# Fitting a nanobody to a Tudor domain

A surface that mixes oily patches with polar and charged groups poses a chemical problem. A binder can gain by hiding nonpolar side chains from water, but each polar group it covers gives up water and needs a new partner. Our target, a Tudor domain-containing protein, offers such a mixture, and our binder is a nanobody.

Target sequence: MIKFSELKKGDYVLAQSDGQAWRAEVVDFNNDEKEVCVNNGVQDLYFMPENLFPLPVDEEQLLKLKFTKHVNDDGSVKYMKGAFRIQTHKQDDFSQFEMWYRDEKRIMTHAIPMHVLQNHYLAMTKVHLTDDVI

Starting nanobody: QVQLQESGGGLVQAGGSLRLSCAASGSNLSNAPFGWYRQAPGKQRELVAAIVFNGETYYANSVKGRFTISRDNAANTVYLQMNSLKPEDTAVYYCNVIRLGSGYRADNYWGQGTQVTVSS

The two are predicted to dock like this:
Amino acid sequence: MIKFSELKKGDYVLAQSDGQAWRAEVVDFNNDEKEVCVNNGVQDLYFMPENLFPLPVDEEQLLKLKFTKHVNDDGSVKYMKGAFRIQTHKQDDFSQFEMWYRDEKRIMTHAIPMHVLQNHYLAMTKVHLTDDVI
Amino acid sequence: QVQLQESGGGLVQAGGSLRLSCAASGSNLSNAPFGWYRQAPGKQRELVAAIVFNGETYYANSVKGRFTISRDNAANTVYLQMNSLKPEDTAVYYCNVIRLGSGYRADNYWGQGTQVTVSS
């Protein structure tokens, strides 16, 4: 399960319930019931933390967030959103990559979930990485 | 299409061990979240253990310290090592994988299940 303390509004997670799963956005918390309210693209639903899983960073998730892709001659790829970019050794391979914002660089030597990428993006740019961000 | 085949179930005495295997076939599975679920008669299916794309693992409280999930990406296979088995672990065990799609809905794939029976 994702650590509850790592989640904030706007984070993307994988929500699963009895034979169904979907990409969801954290929209609220119910502290009394220790539940997370997520939006599945249609409605708000409450999930216990044990039914929320890390959503992997991949090309499809970045394109949904309006990143643009540039494939270099050597097969490496840049995924760009404004002044922020992610550089990978090959297309759709996020096992190791770099994040850049202006002159700040962070190197990932392992795959990270979307909500961790969103934390890095916020820390580097001071803007949330969500569907509402241009 | 993703296909899952479980094996390794059977009858075992309390305190014994079993190792379940889930062989997967299909594209896009090396980073997919895998889970082991179980369903006892008259009960809802429950998560037992999960392993996600970065190797991070999750366990139900009832099995922590006794069960271990692991993954072999080269063999496209996920394992559940079950130690110190108890009669209450008796259930059909299902392997599950989630494949992310382009929309909000992800696809769940399930094996046919393997019976684990723990005698007292």
């Amino acid at each position: 399960m994702i650590k509850f303390s790592e989640l904030k509004k706007g984070d993307y997670v994988l929500a699963q319930s009895d034979g169904q799963a979907w990409r969801a956005e954290v929209v609220d918390f119910n502290n009394d019931e220790k539940e997370v309210c997520v939006n599945n693209g249609v409605q708000d639903l409450y999930f216990m933390p044990e039914n929320l899983f890390p959503l992997p960073v991949d090309e499809e998730q970045l394109l949904k967030l309006k990143f643009t892709k540039h494939v270099n001659d050597d097969g490496s790829v840049k995924y760009m959103k404004g002044a922020f970019r992610i550089q990978t050794h090959k297309q759709d391979d996020f096992s190791q990559f770099e994040m850049w914002y202006r002159d700040e660089k962070r190197i990932m030597t392992h795959a990270i979930p979307m909500h961790v990428l969103q934390n890095h993006y916020l820390a580097m740019t001071k803007v949330h990485l969500t569907d509402d961000v241009i | 299409q993703v296909q899952l085949q479980e094996s390794g179930g059977g009858l075992v005495q309390a305190g014994g061990s079993l190792r379940l295997s889930c062989a997967a076939s299909g594209s896009n599975l090396s980073n997919a979240p895998f889970g082991w679920y179980r369903q006892a008669p008259g009960k809802q299916r429950e998560l037992v253990a999960a392993i996600v794309f970065n190797g991070e693992t999750y366990y139900a409280n009832s099995v922590k310290g006794r069960f271990t999930i692991s993954r072999d990406n080269a063999a496209n296979t996920v394992y559940l090592q079950m130690n110190s088995l108890k009669p209450e672990d008796t259930a059909v065990y299902y392997c599950n994988v989630i494949r992310l799609g382009s929309g909000y809905r992800a696809d769940n794939y399930w094996g046919q299940g393997t019976q684990v029976t723990v005698s007292s």

Every structure and binding effect described here is computed, and none is measured. Residues are numbered sequentially along each chain, without an antibody numbering scheme.

In the starting model, the nanobody's CDR2 loop lies against target loop residues including Phe53, Pro54 and Pro56. Its CDR3 loop runs along a target strand at Ala21 and Arg23 and reaches a helix at Glu60. Each mutant is made from the running best, initially this design, and compared with it.

1. What does Ile98Leu do in CDR3? It is predicted to weaken binding, so the starting design stays. Ile98 packs against the target's Gln16 and Ala21, but with leucine the complex has no reliable pose. Moving the side chain's branch may spoil the fit in this setting, though there are no new contacts to check that against.

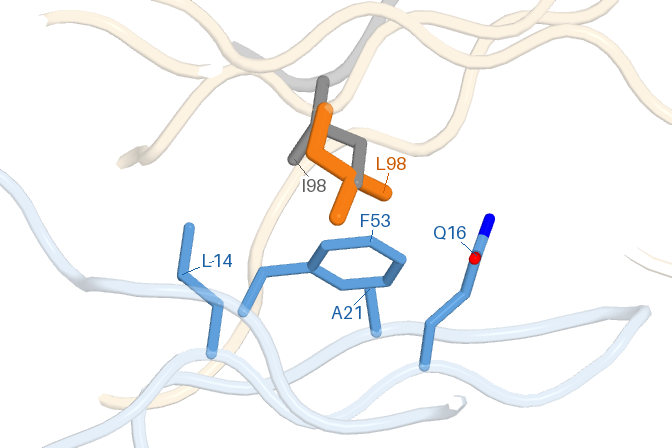
Ile98Leu near target Leu14, Gln16, Ala21 and Phe53, with the old side chain gray, the new one orange and target residues blue. These views use one predicted model apiece and draw its polar contacts as dashes; a bond that most other predictions lack is treated as absent in the text.

2. What happens with Tyr104Gly, also in CDR3? The ranking hardly moves, and tyrosine stays. Glycine gives up packing on the target's Asn40 and Gly41 but keeps the backbone hydrogen bond to Arg23, while the backbone of binder Gly103 gains one to target Glu60. The ring seems dispensable in this pose, or the new bond offsets its loss.

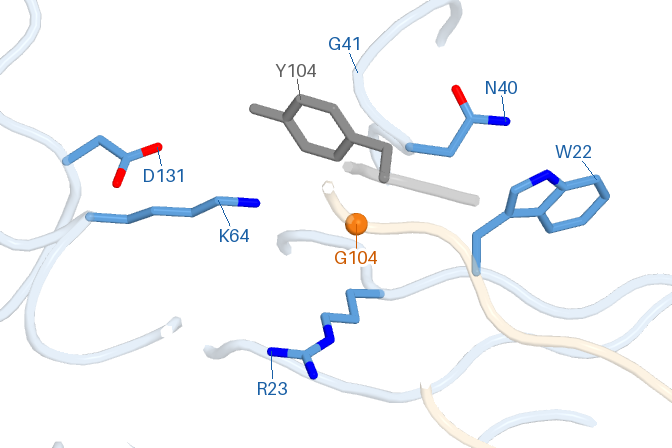
Tyr104Gly with target Arg23, Asn40 and Gly41.

3. How do Val52Leu in CDR2 and Asn96Gln and Ile98Trp in CDR3 fare together? The mutant ranks worse and is dropped. The original residues touch the target's Pro54, Gln16 and Ala21, whereas their replacements cannot be placed with confidence. Each is larger, so crowding is plausible, but no single mutation can be blamed.

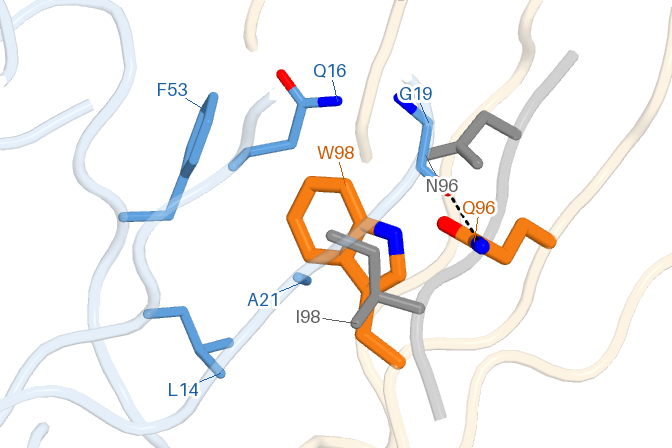
Ile98Trp and Asn96Gln near target Gln16, Ala21 and Phe53.

4. What about Pro33Thr in CDR1? The modelled interaction gets much stronger, making this the running best. Proline only grazes target Leu14, while threonine packs against target Phe53. Elsewhere, binder Asn31, Ala50 and Phe53 gain contacts with target Pro56, Phe53 and Leu55, respectively. Removing proline's backbone constraint may let the neighboring loops settle onto this nonpolar patch.

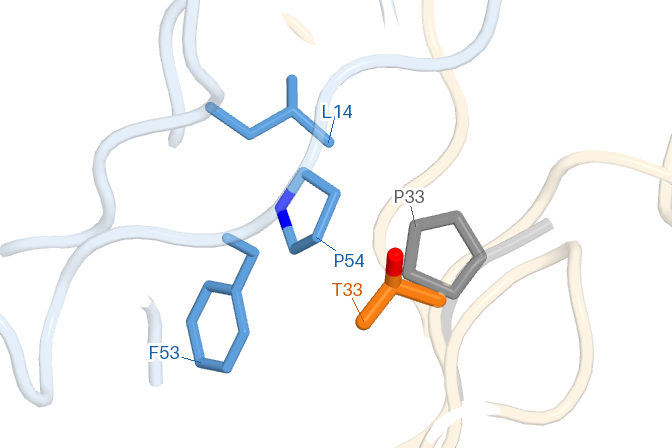
Pro33Thr with target Leu14, Phe53 and Pro54.

5. How does Ser102Arg in CDR3 compare? It ranks better and is carried forward. By now serine only brushes the target's Glu60 and Lys64, and arginine merely brushes Glu60, with no salt bridge. Around it, binder Leu100 packs on target Arg23, and the backbones of binder Gly101 and Gly103 hydrogen-bond to that residue, although binder Asn108 leaves target Ala21. The benefit may therefore come from repositioning the loop.

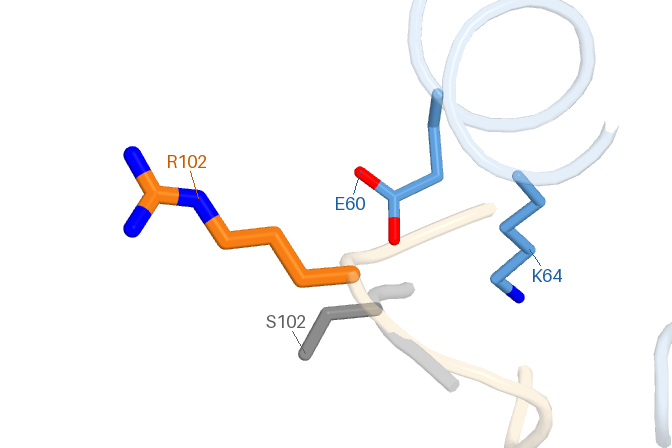
Ser102Arg with target Glu60 and Lys64.

6. What comes of pairing Ile98Leu with Ala106Val in CDR3? The pair is predicted to strengthen binding, and both join the running best. Alanine meets only target Ala21, through packing and a backbone hydrogen bond. Valine lacks that bond but packs against target Leu14, Ala21, Trp22 and Arg23. Leu98 keeps the target's Gln16 and Phe53 while releasing Leu14 and Ala21, and binder Thr33 slips off target Phe53. Valine may fill space that leucine leaves, but the background has also changed since the first mutant, so neither mutation earns sole credit.

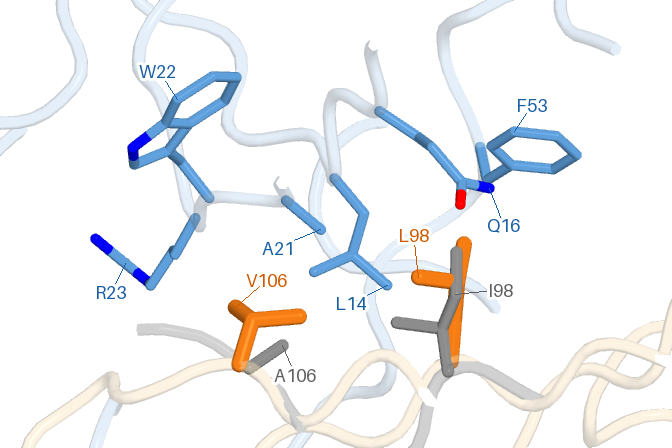
Ala106Val and Ile98Leu with target Leu14, Ala21, Trp22, Arg23 and Phe53.

7. What is the effect of Leu100Glu in CDR3? The modelled interaction gets far weaker, so leucine stays. Leucine packs on the target's Arg23 and Leu55. Glutamate keeps Leu55 and hydrogen-bonds to Gln61, but loses Arg23 and brings its negative charge close to target Asp58. Repulsion and the cost of shedding water probably outweigh the new bond.

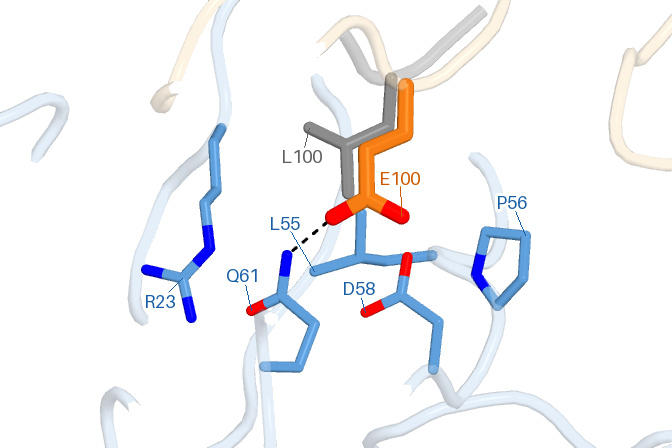
Leu100Glu with target Arg23, Leu55, Asp58 and Gln61.

8. Does Val52Ala in CDR2 change anything? Predicted binding is essentially unchanged, and valine is retained. Both side chains rest on target Pro54, though the mutant loses a contact between binder Asn54 and target Ala111. A methyl group appears sufficient here.

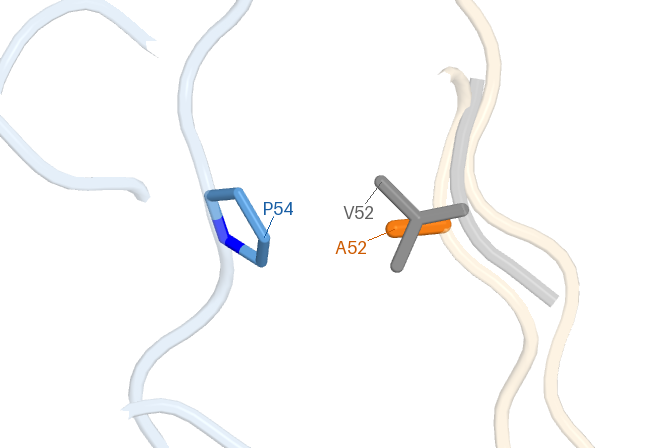
Val52Ala beside target Pro54.

9. Where does Tyr58Phe in CDR2 land? It ranks about level with the running best, which keeps tyrosine. Either ring packs against the target's Met1 and Pro54, suggesting that the hydroxyl contributes little.

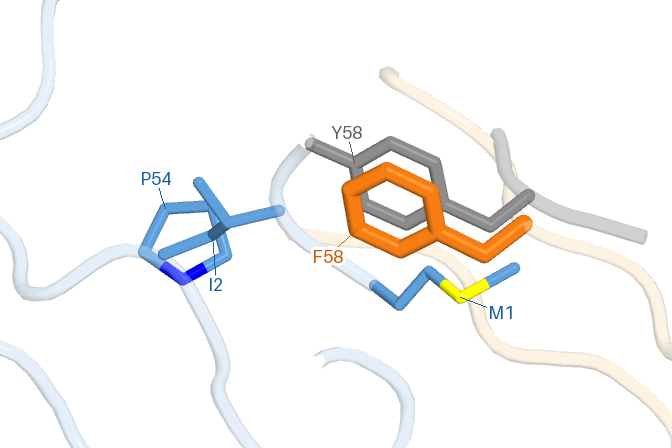
Tyr58Phe with target Met1, Ile2 and Pro54.

10. What follows from Gly103Arg in CDR3? The ranking holds steady, and glycine remains. Both residues hydrogen-bond to target Glu60 through the backbone, and the arginine side chain adds no contact. Having an acid nearby does not guarantee a salt bridge.

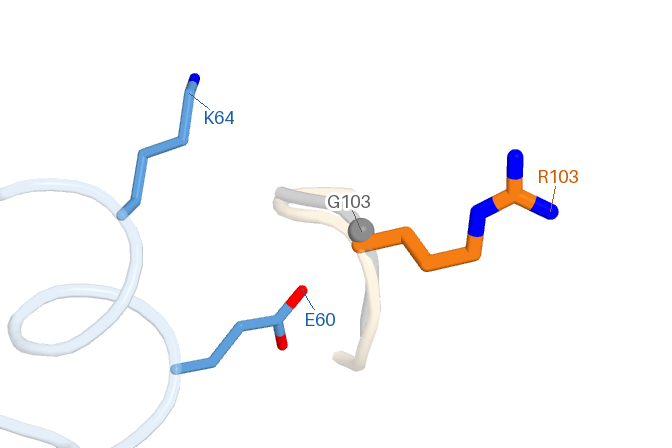
Gly103Arg with target Glu60 and Lys64.

11. How do Tyr58Lys in CDR2 and Tyr104Leu and Val106Ala in CDR3 combine? They are predicted to weaken binding greatly and are discarded. Lys58 keeps target Met1 and trades Pro54 for Glu50, hydrogen-bonding to its backbone. Tyr104 now lies against target Arg23, Glu60, Gln61 and Lys64, whereas leucine scarcely reaches Arg23. Ala106 loses target Leu14 and Arg23. Thinner packing is a likely cause, but the mutations cannot be separated, and even glycine was tolerated at binder position 104 in an earlier pose.

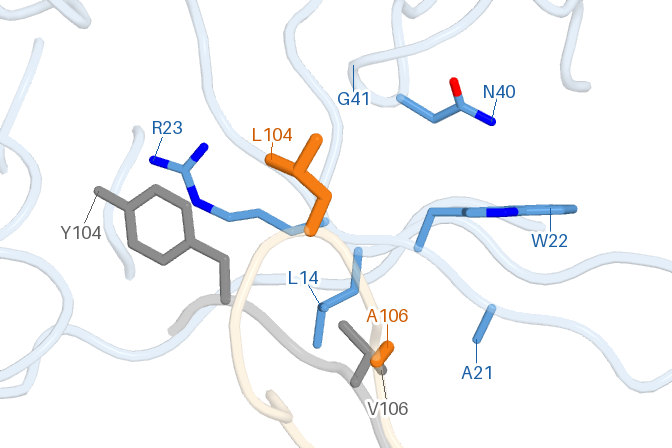
Tyr104Leu and Val106Ala, with the old binder laid onto the new pose, near target Leu14, Ala21, Trp22 and Arg23.

12. What do Phe53Trp and Asn54Tyr in CDR2 do alongside Tyr104Phe in CDR3? This mutant ranks better and becomes the running best. Trp53 keeps the target's Pro54, Leu55 and Pro56 but releases the stretch from Ala111 to Pro113. Tyr54 exchanges asparagine's hydrogen bond to the target Ala111 backbone for packing on target Pro54 and Pro113. Phe104 preserves tyrosine's contacts. Aromatic rings sit well against prolines, which may explain the gain, though no mutation is tested alone. Binder Thr33 also returns to target Phe53, while binder Glu56 comes near the like-charged target Glu6.

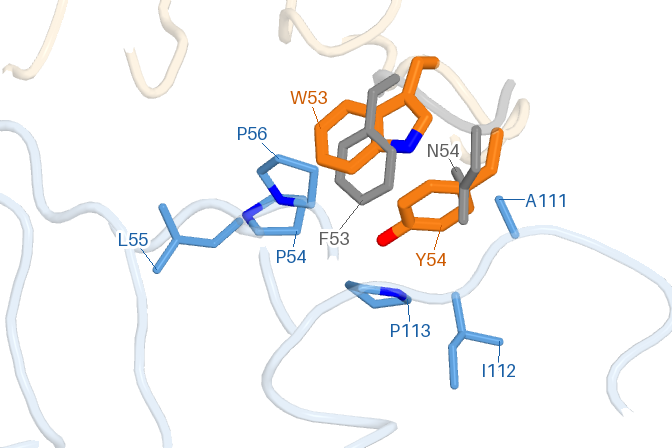
Phe53Trp and Asn54Tyr with target Pro54, Leu55, Pro56, Ala111 and Pro113.

13. What about Tyr54Val in CDR2 with Leu100Ile and Gly103Ala in CDR3? The modelled interaction weakens, and none is kept. Val54 touches target Ala111 in place of Pro54 and Pro113. Ile100 keeps target Leu55 and swaps Gln61 for Arg23 and Pro56, while Ala103 preserves the backbone bond to target Glu60. Losing the ring against the prolines could be responsible, but the other mutations may contribute.

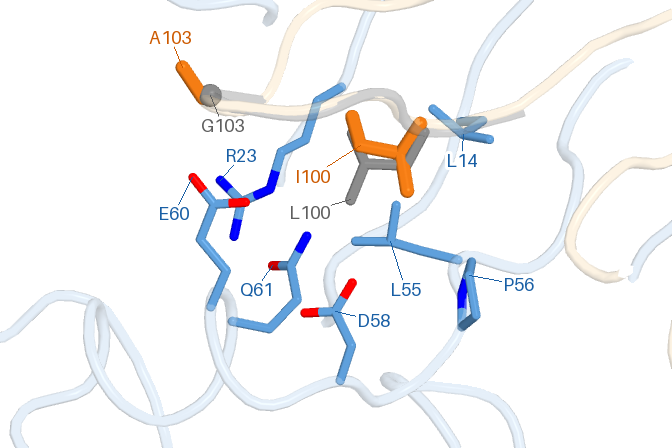
Leu100Ile and Gly103Ala with target Arg23, Leu55, Pro56, Glu60 and Gln61.

14. How does Asn96Ser in CDR3 fare? It ranks worse, so asparagine stays. Asparagine hydrogen-bonds to target Gln16, while serine makes no lasting contact and is probably too short. Binder Asn108 also loses its hydrogen bond to the target Gly19 backbone and its packing on Ala21.

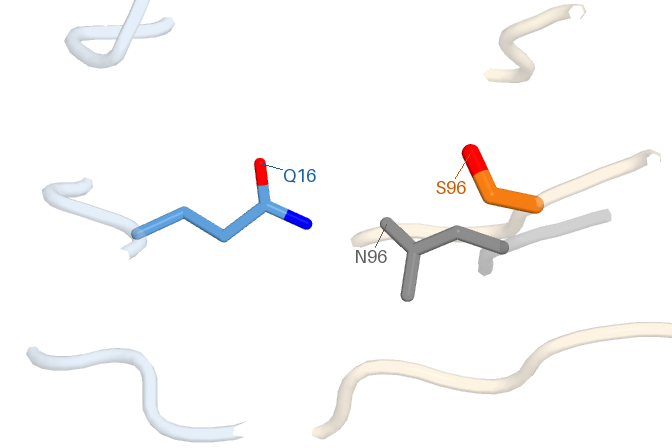
Asn96Ser beside target Gln16.

15. And Asn96Glu at the same position? It is predicted to weaken binding and is set aside. Glutamate still hydrogen-bonds to target Gln16, so that bond alone is not enough. Binder Thr33 loses target Phe53, and binder Asn108 loses target Ala21. The added length or charge may disturb the surrounding fit.

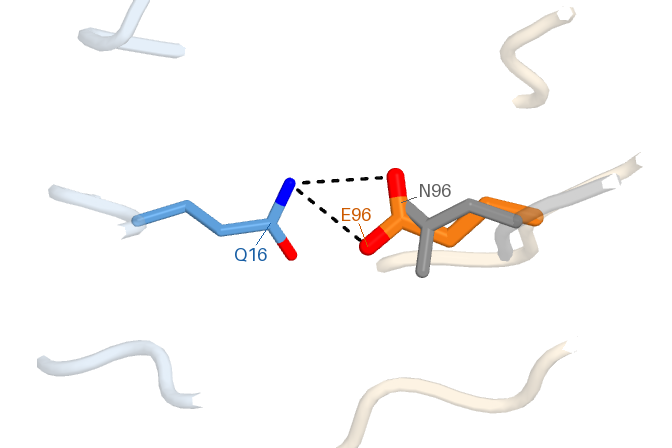
Asn96Glu beside target Gln16.

16. What results from Tyr58Arg in CDR2 with Asn96Asp in CDR3? The pair ranks worse, leaving the running best unchanged. Arg58 keeps target Met1, loses Glu50 and forms a salt bridge with Glu6, from which binder Glu56 is now clear. Asp96 retains the bond to target Gln16, but binder Asn108 loses its bond to target Gly19, and framework Leu47 leaves target Phe53. Losing the ring or adding the acid could each outweigh the salt bridge.

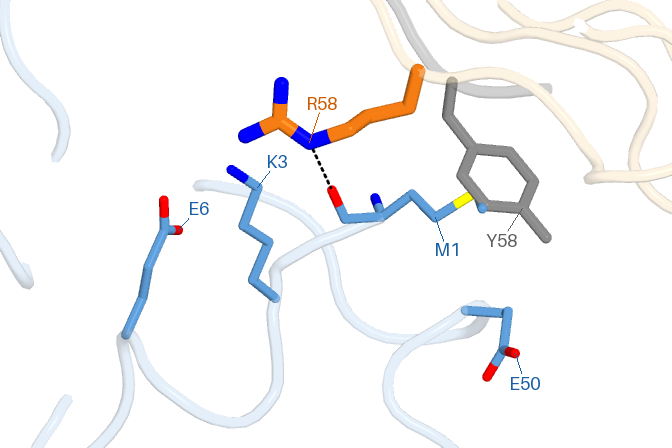
Tyr58Arg with target Met1, Glu6 and Glu50.

The best design overall is the twelfth mutant, which ranks far better than the start and has a confidently predicted interface. It carries Pro33Thr, Phe53Trp, Asn54Tyr, Ile98Leu, Ser102Arg, Tyr104Phe and Ala106Val.

Final nanobody: QVQLQESGGGLVQAGGSLRLSCAASGSNLSNATFGWYRQAPGKQRELVAAIVWYGETYYANSVKGRFTISRDNAANTVYLQMNSLKPEDTAVYYCNVLRLGRGFRVDNYWGQGTQVTVSS

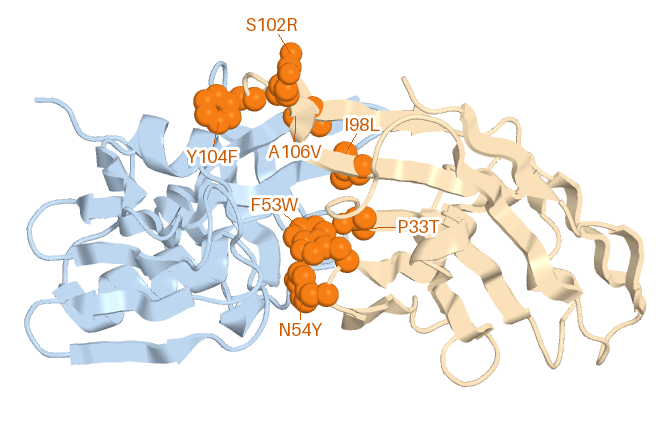
The whole final complex, with the target pale blue, the binder pale orange and side chains that differ from the start as orange spheres.

What does this target want from a binder? The predictions favor broad packing over its Phe53 to Pro56 loop, with threonine rather than proline at binder position 33 and, as part of a joint change, aromatic rings at 53 and 54. Binder Leu98 and Val106 together cover the target's Leu14, Phe53 and Ala21 to Arg23 strand, while Leu100 supplies a nonpolar contact with target Leu55. Binder Phe104 lies across target Arg23 and the Glu60 helix, although its own contribution is uncertain.

Target Gln16 is met by hydrogen bonds from binder Tyr37, Asn96 and Asn108, and asparagine is the preferred residue among those tried at 96. Arginine is favored at binder position 102, apparently indirectly. There is latitude at binder positions 52, 58 and 103, which accept alanine, phenylalanine and arginine, respectively.

The predictions argue most clearly against an acid at binder position 100, close to target Asp58, and against replacing Asn96. They also give no support to exchanging the ring at binder position 58 for a positive charge, though that is only tested alongside other mutations.